Side-chain changes in an antibody Fv modelled against a NIPSNAP domain-containing protein

The target, a NIPSNAP domain-containing protein from unclassified Candidatus Bathyarchaeota: MIYLVIIEKLTPQGRKDFKKVLEWQKRFDEWLMSHGATWKSVRHFVAEVGEPAYETWLEYPNYTAIDEDEERSKKFAQDPEFLELISPMGEWFQRVNSRIVKEI

The starting Fv: VH: QVQLQQSGPELVKPGVSVKISCKASGYTLTRYFMYWVKQRPGQGLEWIGWIFPKNGKTKYNEKFKGKATLTADTSSSTASMQLSSLTSEDSAVYFCARWAEAGMDYWGQGTSVTVSS VL: DIVLTQSPASLAVSLGQRATISCRASESLLSRFYNVYNWYQQKPGQPPKLLIYRADNLASGIPARFSGSGSRTDFTLTINPVEADDVATYYCQQSDFAWSTFGSGTKLEIK

Predicted structure:
Amino acid sequence: MIYLVIIEKLTPQGRKDFKKVLEWQKRFDEWLMSHGATWKSVRHFVAEVGEPAYETWLEYPNYTAIDEDEERSKKFAQDPEFLELISPMGEWFQRVNSRIVKEI
Amino acid sequence: QVQLQQSGPELVKPGVSVKISCKASGYTLTRYFMYWVKQRPGQGLEWIGWIFPKNGKTKYNEKFKGKATLTADTSSSTASMQLSSLTSEDSAVYFCARWAEAGMDYWGQGTSVTVSS
Amino acid sequence: DIVLTQSPASLAVSLGQRATISCRASESLLSRFYNVYNWYQQKPGQPPKLLIYRADNLASGIPARFSGSGSRTDFTLTINPVEADDVATYYCQQSDFAWSTFGSGTKLEIK
Repeated sequence: MIYLVIIEKLTPQGRKDFKKVLEWQKRFDEWLMSHGATWKSVRHFVAEVGEPAYETWLEYPNYTAIDEDEERSKKFAQDPEFLELISPMGEWFQRVNSRIVKEI
Repeated sequence: QVQLQQSGPELVKPGVSVKISCKASGYTLTRYFMYWVKQRPGQGLEWIGWIFPKNGKTKYNEKFKGKATLTADTSSSTASMQLSSLTSEDSAVYFCARWAEAGMDYWGQGTSVTVSS
Repeated sequence: DIVLTQSPASLAVSLGQRATISCRASESLLSRFYNVYNWYQQKPGQPPKLLIYRADNLASGIPARFSGSGSRTDFTLTINPVEADDVATYYCQQSDFAWSTFGSGTKLEIK
């Protein structure tokens, strides 16, 4: 199994709105699942100790599934519902980094 | 066809604010993100931020937080950027550009801002 | 922050020859659903013009002598053959909606 790991920070506004962020995250994950997401699972974590982080772990069976997910997502750029859905991310999150990891 | 018409050049003194407008025609403003880009004379492109006009949500490059404020007025099909507390570092050409599908496919003509003492 | 490094900063190419411009990201921008890697052309006194979107797709109205390739952190714009109208500065861009950055630019001249 391979994992796409996205590491972000919550902005001050995202921390104030954290309840809304969690509600949004559920809607976002469900929307992607209903629109053909190729990941097998998605998990979200907040750092309890250490550097503040909001992590998203997407589980894929292989690199082909990641490429298919990217190709599928091209259609979302034309979908007004999707654009409205992602628009709050700008005020809540600041990107830190991302990586692909393999379970050993 | 799709056009983004920006307001005219600005010559201003340090410490004031300026508001640049970007009027959209030939498409529905609320269906696309609007990006703003800075270009200093003889230099490259620098992303300022974006706005989603349908709901007013924004994202700023950290460098421009506190400097730029993005707004949109859907009734007039106009996106705007206010630049505050101007210094000589803010002298540049500023562009609005529509983000469609995967890129900035239509750009405004640019608005020159010159900050002089 | 992600930095896009273009090389070369400038190049001079004879008419009819091939020009190759590289763009390298300081890290891979892997998104939950959507990453884009674009190329723009800018002539003096004009706004940028979209040439290539999503690494290798030719934008509407752009001649087929422009092409793009690459993946993850390494991207290339190729102009073949170079024509006089191609004198401009070229910029790469990487974006995933929450993050956008432009490369440093490459100035193309005819020698």

The site combined a helical stretch of the target with the neighbouring strands. The heavy chain lay along the helical part, with aromatic rings against L83, I86 and S87 and lysines paired with E84 and E91. Light CDR1 reached from strand residues L4, I6 and S98 across to F28 and F82.

All structures were predicted and the effect of each change was inferred from those predictions; nothing was measured. Numbering is sequential along each chain. Binder residues are marked heavy or light, and unmarked ones belong to the target. The parent, the best design at the time, was replaced only when a trial ranked better.

Trial 1 combined heavy W50G, light L30E and light Y34W. The tryptophan had rested on S87 and G90, the leucine on L4, R99 and I100, and the tyrosine on A77. The design ranked about level with the parent. In a shifted pose, the first two positions lost their contacts while light W34 found F28, F82 and M89, so new hydrophobic packing may have offset the losses.

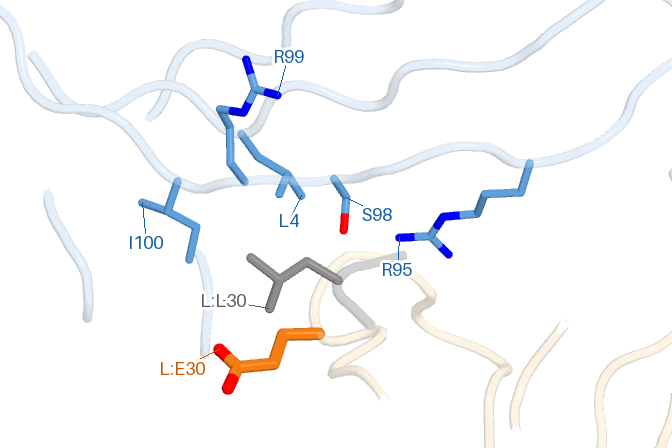
Light L30E, with the old side chain gray, the new one orange and target L4, R95, S98, R99 and I100 blue. The close-ups each come from a single predicted structure, whose polar contacts are dashed; the text follows the consensus of the predictions, so the two can differ.

Trial 2 made heavy F52M, heavy N55S and heavy E101N. The phenylalanine had covered L83, E84 and S87, the asparagine had hydrogen-bonded to S87, and the glutamate had touched Q78. The predicted loss was large. The Fv could not be placed reliably, leaving no contacts from which to assign blame.

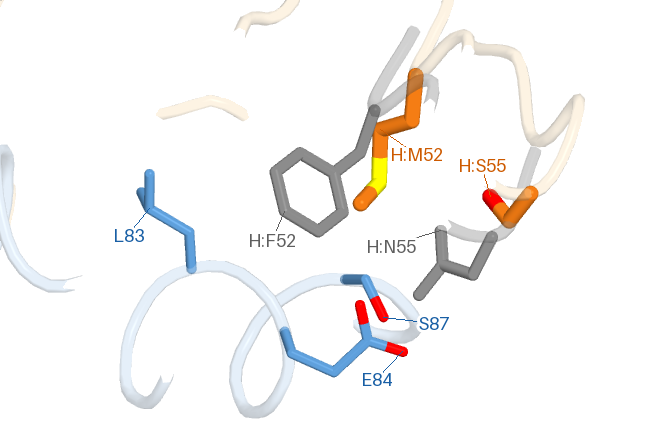
Heavy F52M and heavy N55S beside target L83, E84 and S87.

In trial 3, light D96E lengthened an aspartate that formed a salt bridge with R95. The ranking hardly moved. Glutamate kept the bridge and added some packing, suggesting that either acid could serve.

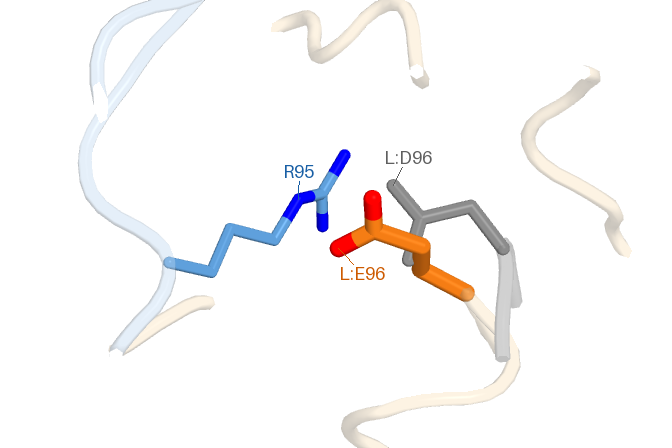
Light D96E beside target R95.

Trial 4 paired heavy R31N with heavy A100T. The arginine had only grazed L83, and the alanine had no consistent partner. This ranked far better and became the parent. Heavy N31 settled on P80 and heavy T100 against Q78 and L83. The Fv shifted, bringing heavy Y32 onto L83 and heavy E101 into a backbone-to-backbone hydrogen bond with A77, while heavy W50 drew back. A closer fit along A77 to L83 probably explained the gain, though neither change was tested alone.

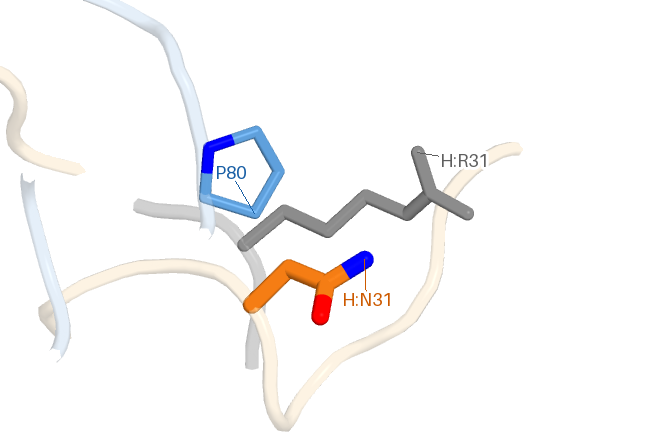
Heavy R31N beside target P80.

Trial 5 tried heavy W50L, where the tryptophan now just brushed S87 and G90. The calculation disfavored it. Leucine made no lasting contact, and in the altered pose heavy Y32 and heavy T100 lost their packing. The ring may have supported this parent's pose indirectly, although glycine had been tolerated among other changes in the starting design.

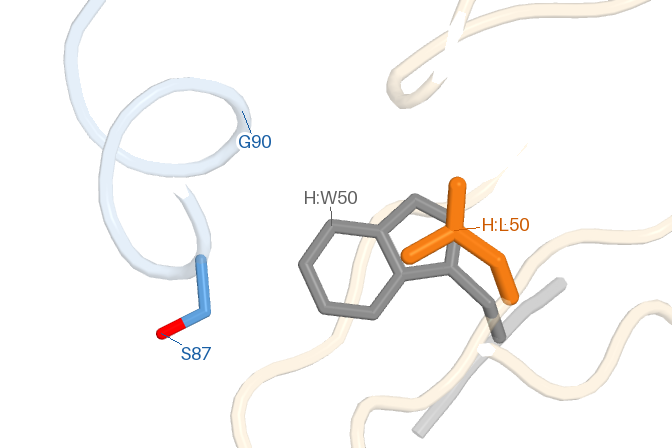
Heavy W50L near target S87 and G90.

In trial 6, heavy T100Y replaced the threonine lying against Q78 and L83. It ranked worse. Tyrosine kept only Q78, and the Fv moved, breaking the backbone bond to A77. The ring was probably too bulky for that close approach.

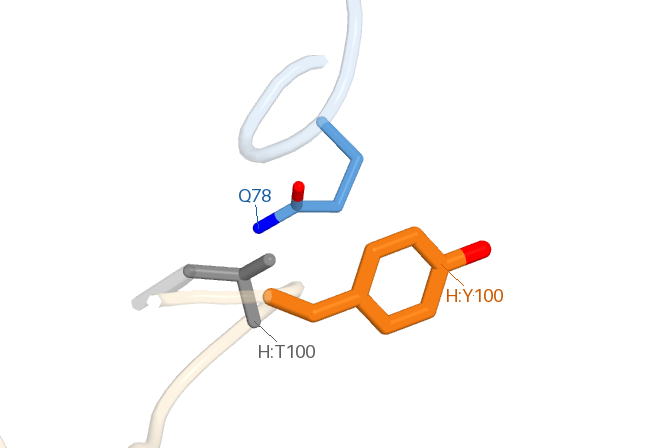
Heavy T100Y at target Q78, with the old binder overlaid on the new pose.

Trial 7 combined heavy Y32D, light Y34F and light N57Y. Heavy Y32 had leaned on L83, light Y34 had skimmed E70 and S73, and light N57 had hydrogen-bonded to K74. The set was strongly disfavored. Light F34 reached A77, but the other two positions nearly left the target, and the shifted Fv lost the heavy T100 packing and the A77 bond. Any of these losses could have contributed.

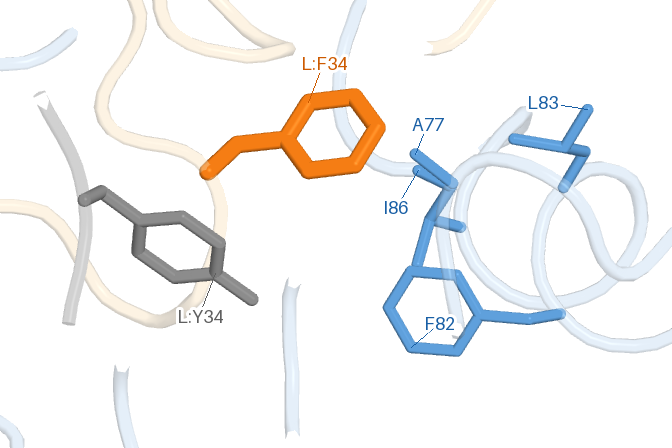
Light Y34F near target A77, F82, L83 and I86, with the old binder overlaid on the new pose.

Trial 8 joined heavy K57Y to light R32F. The lysine had touched P88 and paired with E91, while the arginine had no stable contact. There was no clear predicted gain or loss. The tyrosine lay on P88 and E91, and the phenylalanine on I6, F28, T56 and L58. The contacts did not explain why this extra packing failed to help.

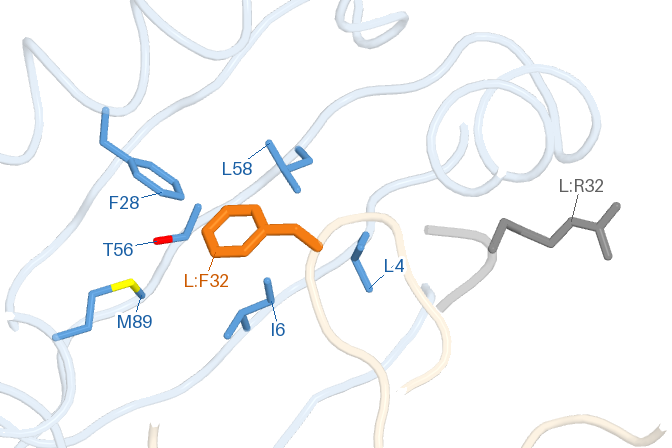
Light R32F near target I6, F28, T56 and L58, with the old binder overlaid on the new pose.

Trial 9 made heavy E101L, at a glutamate that lay against A77, F82 and I86. The result was a predicted gain, and the change was carried forward. Leucine kept the same partners and the backbone bond to A77. It probably suited these nonpolar neighbours because it avoided the cost of stripping water from a carboxylate.

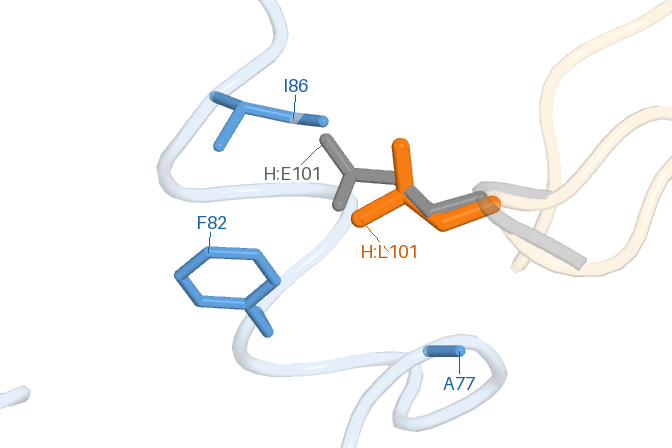
Heavy E101L among target A77, F82 and I86.

Trial 10 paired heavy F52Y with light Y34D. The phenylalanine had sat on L83, E84 and S87, and the tyrosine by now on F28 and F82. Together they ranked worse. Heavy Y52 retained its packing and added a hydrogen bond to the E84 backbone, whereas light D34 lost contact. A charge near the target's aromatic patch was a plausible cause, but it was not isolated.

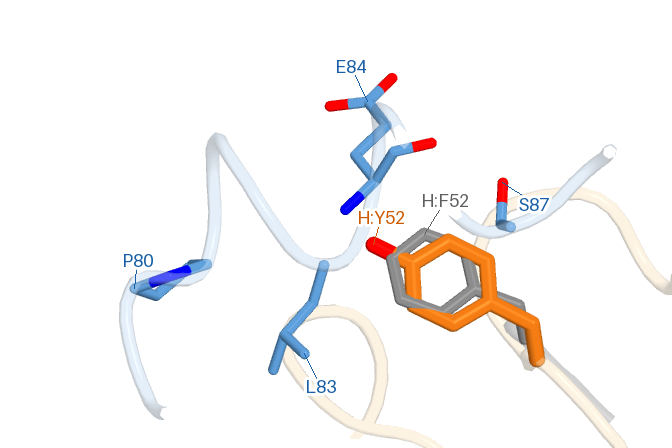
Heavy F52Y beside target P80, L83, E84 and S87.

Trial 11 tested heavy K57Y alone, replacing the lysine on P88 and E91. The calculation had no real preference. Tyrosine spread over S87, P88 and E91, apparently making up in packing for the lost salt bridge.

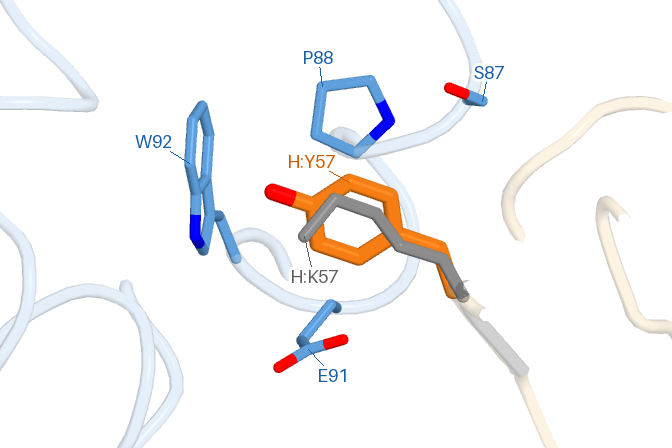
Heavy K57Y near target S87, P88, E91 and W92.

In trial 12, light Y34V removed the ring that met F28 and F82. The design ranked much like the parent. Valine made no regular contact, though light R32 moved onto F28. The ring thus seemed dispensable, and its absence alone was unlikely to explain trial 10.

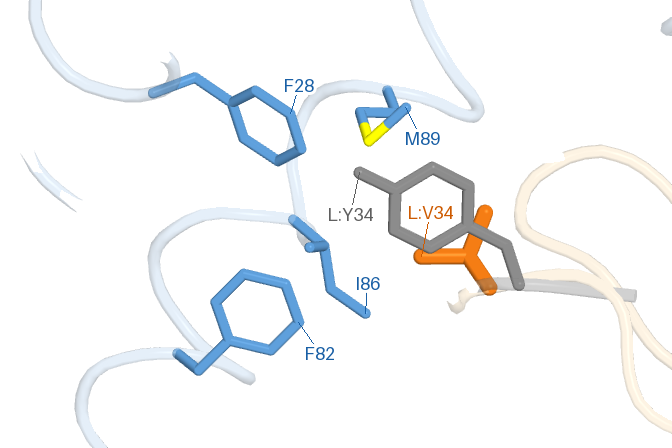
Light Y34V near target F28, F82, I86 and M89.

Trial 13 brought together light L29I, light R32F and light F97L. The leucine had grazed R95, the arginine had lain on I66 and E70 with a hydrogen bond to the I66 backbone, and the phenylalanine had touched M89. The ranking stayed about the same. Light I29 met R95, light L97 met I86, and light F32 contacted L4, Y60, I66 and E70, perhaps an even exchange overall.

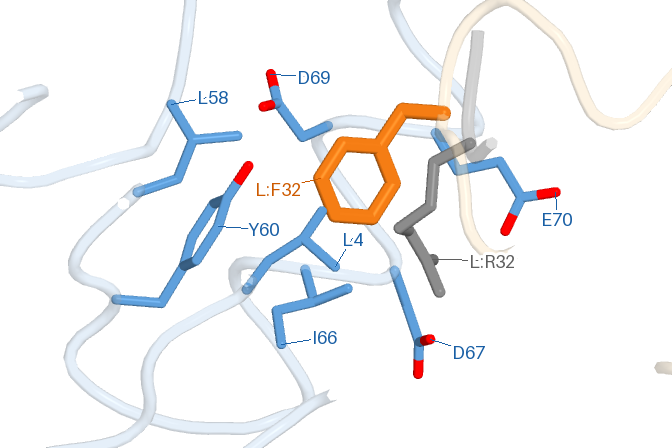
Light R32F among target L4, Y60, I66 and E70.

Trial 14 made heavy Y32A, heavy K59R and light F97K, at residues that had contacted L83, G90 and M89 respectively. It was neither favored nor disfavored. Alanine scarcely reached L83 and arginine lost a hydrogen bond to the G90 backbone, but light K97 formed a salt bridge with E8 and lay along M89, G90 and F93, possibly compensating.

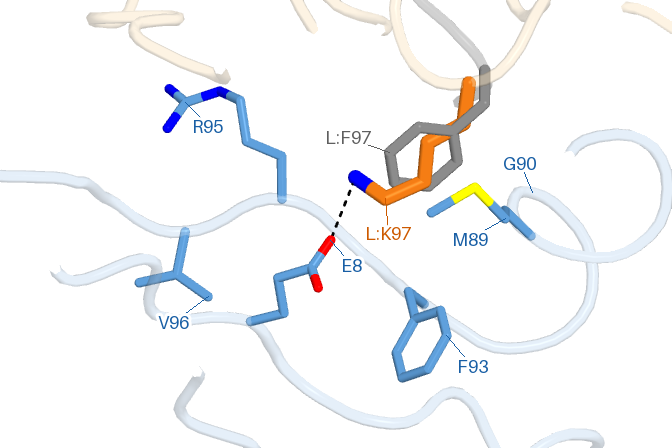
Light F97K near target E8, M89, G90 and F93.

Trial 15 combined heavy W50L with heavy F52R. The tryptophan had been marginally in touch with S87 and G90, and the phenylalanine had covered L83, E84 and S87. The pair ranked far worse. Arginine bridged to E84 but gave up the ring's packing, while heavy F33 lost L83 and I86 and heavy N55 lost its bond to S87. One salt bridge seemed a poor substitute, though heavy W50L had already been disfavored alone.

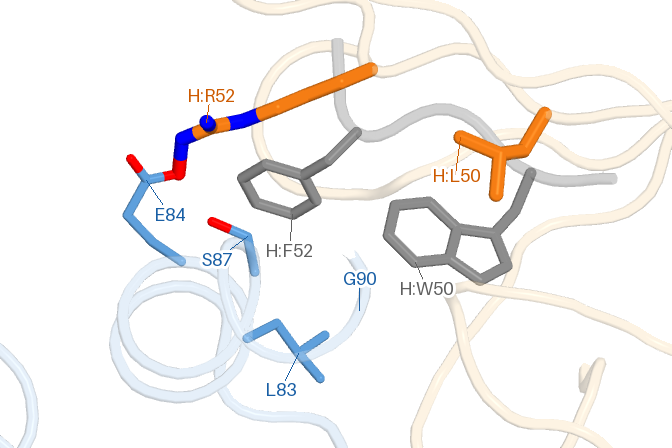
Heavy F52R and heavy W50L near target L83, E84, S87 and G90.

In trial 16, light F97S took away the ring resting on M89. The predicted standing was essentially unchanged. Serine touched I86 instead, suggesting that this position did not need a large hydrophobic group.

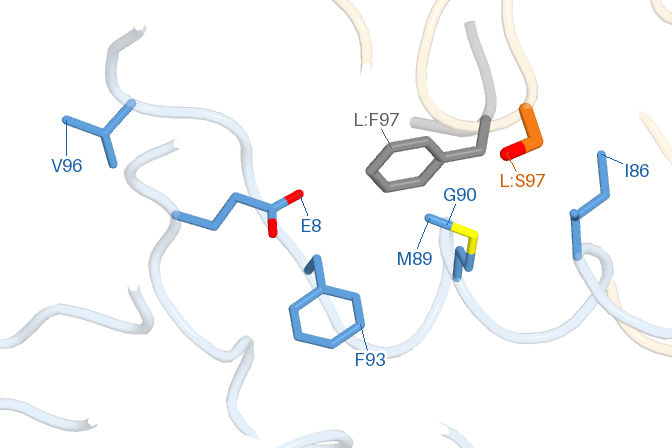
Light F97S near target I86, M89 and F93.

Trial 17 made heavy L101V, light R54L and light F97Y. The leucine had contacted A77, F82 and I86, the arginine had hydrogen-bonded to S73, and the phenylalanine had met M89. This ranked alongside the parent. Heavy V101 lost I86 but kept F82 and the A77 bond, light L54 lay on K74, and light Y97 hydrogen-bonded to E8. Heavy W99 picked up I86, perhaps covering for the shorter valine.

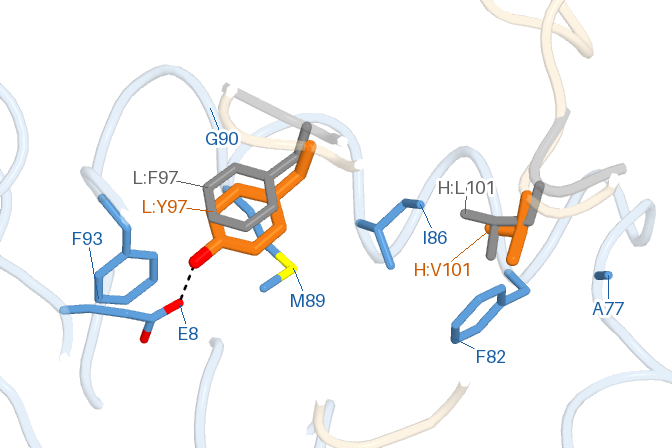
Heavy L101V and light F97Y with target E8, A77, F82, I86 and M89.

Trial 18 combined heavy K57Y, light R32F and light F33Y. The lysine had engaged P88 and E91, the arginine I66 and E70, and the phenylalanine had only brushed S73. The calculation favored the set, and all three were kept. Heavy Y57 covered S87, P88 and E91, and light F32 met L4, D69, E70 and S73. Light Y33 packed against L32, D69, S73 and F76 and hydrogen-bonded to W39, D69 and R72. Since the other two changes had appeared only in neutral trials, the new hydroxyl was the likeliest source of the gain, but it was never tested alone and may have needed them.

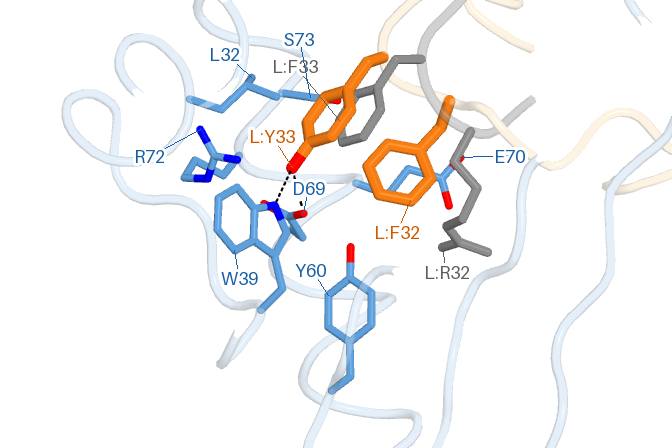
Light F33Y and light R32F among target L32, W39, D69, E70, R72 and S73.

That design was the best overall and ranked far better than the start. It carried heavy R31N, K57Y, A100T and E101L, and light R32F and F33Y.

Its sequence: VH: QVQLQQSGPELVKPGVSVKISCKASGYTLTNYFMYWVKQRPGQGLEWIGWIFPKNGYTKYNEKFKGKATLTADTSSSTASMQLSSLTSEDSAVYFCARWTLAGMDYWGQGTSVTVSS VL: DIVLTQSPASLAVSLGQRATISCRASESLLSFYYNVYNWYQQKPGQPPKLLIYRADNLASGIPARFSGSGSRTDFTLTINPVEADDVATYYCQQSDFAWSTFGSGTKLEIK

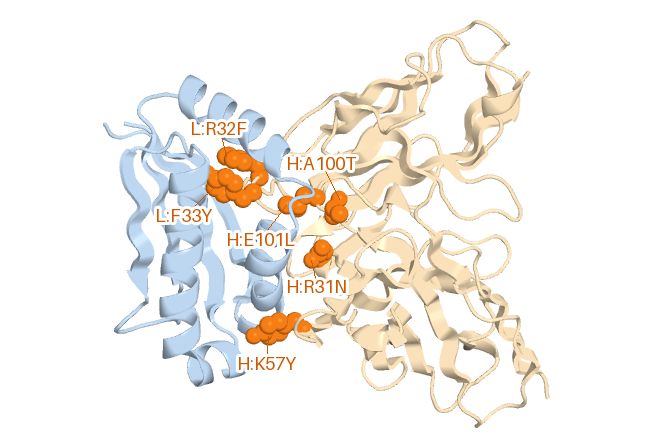
The final complex, with the target pale blue, the binder pale orange and side chains that differ from the start as orange spheres.

The predictions favored a close, largely nonpolar fit along target A77 to S87. Aromatic rings at heavy 33 and 52 covered L83 and S87, a compact threonine at heavy 100 accompanied asparagine at heavy 31, and an aliphatic residue at heavy 101 faced F82 with its backbone bonded to A77. Polar contacts bordered this core, from heavy K54 to E84, heavy N55 to S87 and an acid at light 96 to R95. In light CDR1, the preferred design had phenylalanine at light 32 beside a tyrosine at light 33 that could both pack and hydrogen-bond near W39, D69 and R72.

Light 97 tolerated varied side chains, heavy 57 took lysine or tyrosine, and light 34 could do without its ring. The predictions argued against leucine at heavy 50 and a bulky ring at heavy 100. Less certainly, because those changes came in groups, they also argued against losing the aromatic ring at heavy 52 or placing aspartate at heavy 32 or light 34, next to the target's hydrophobic surface.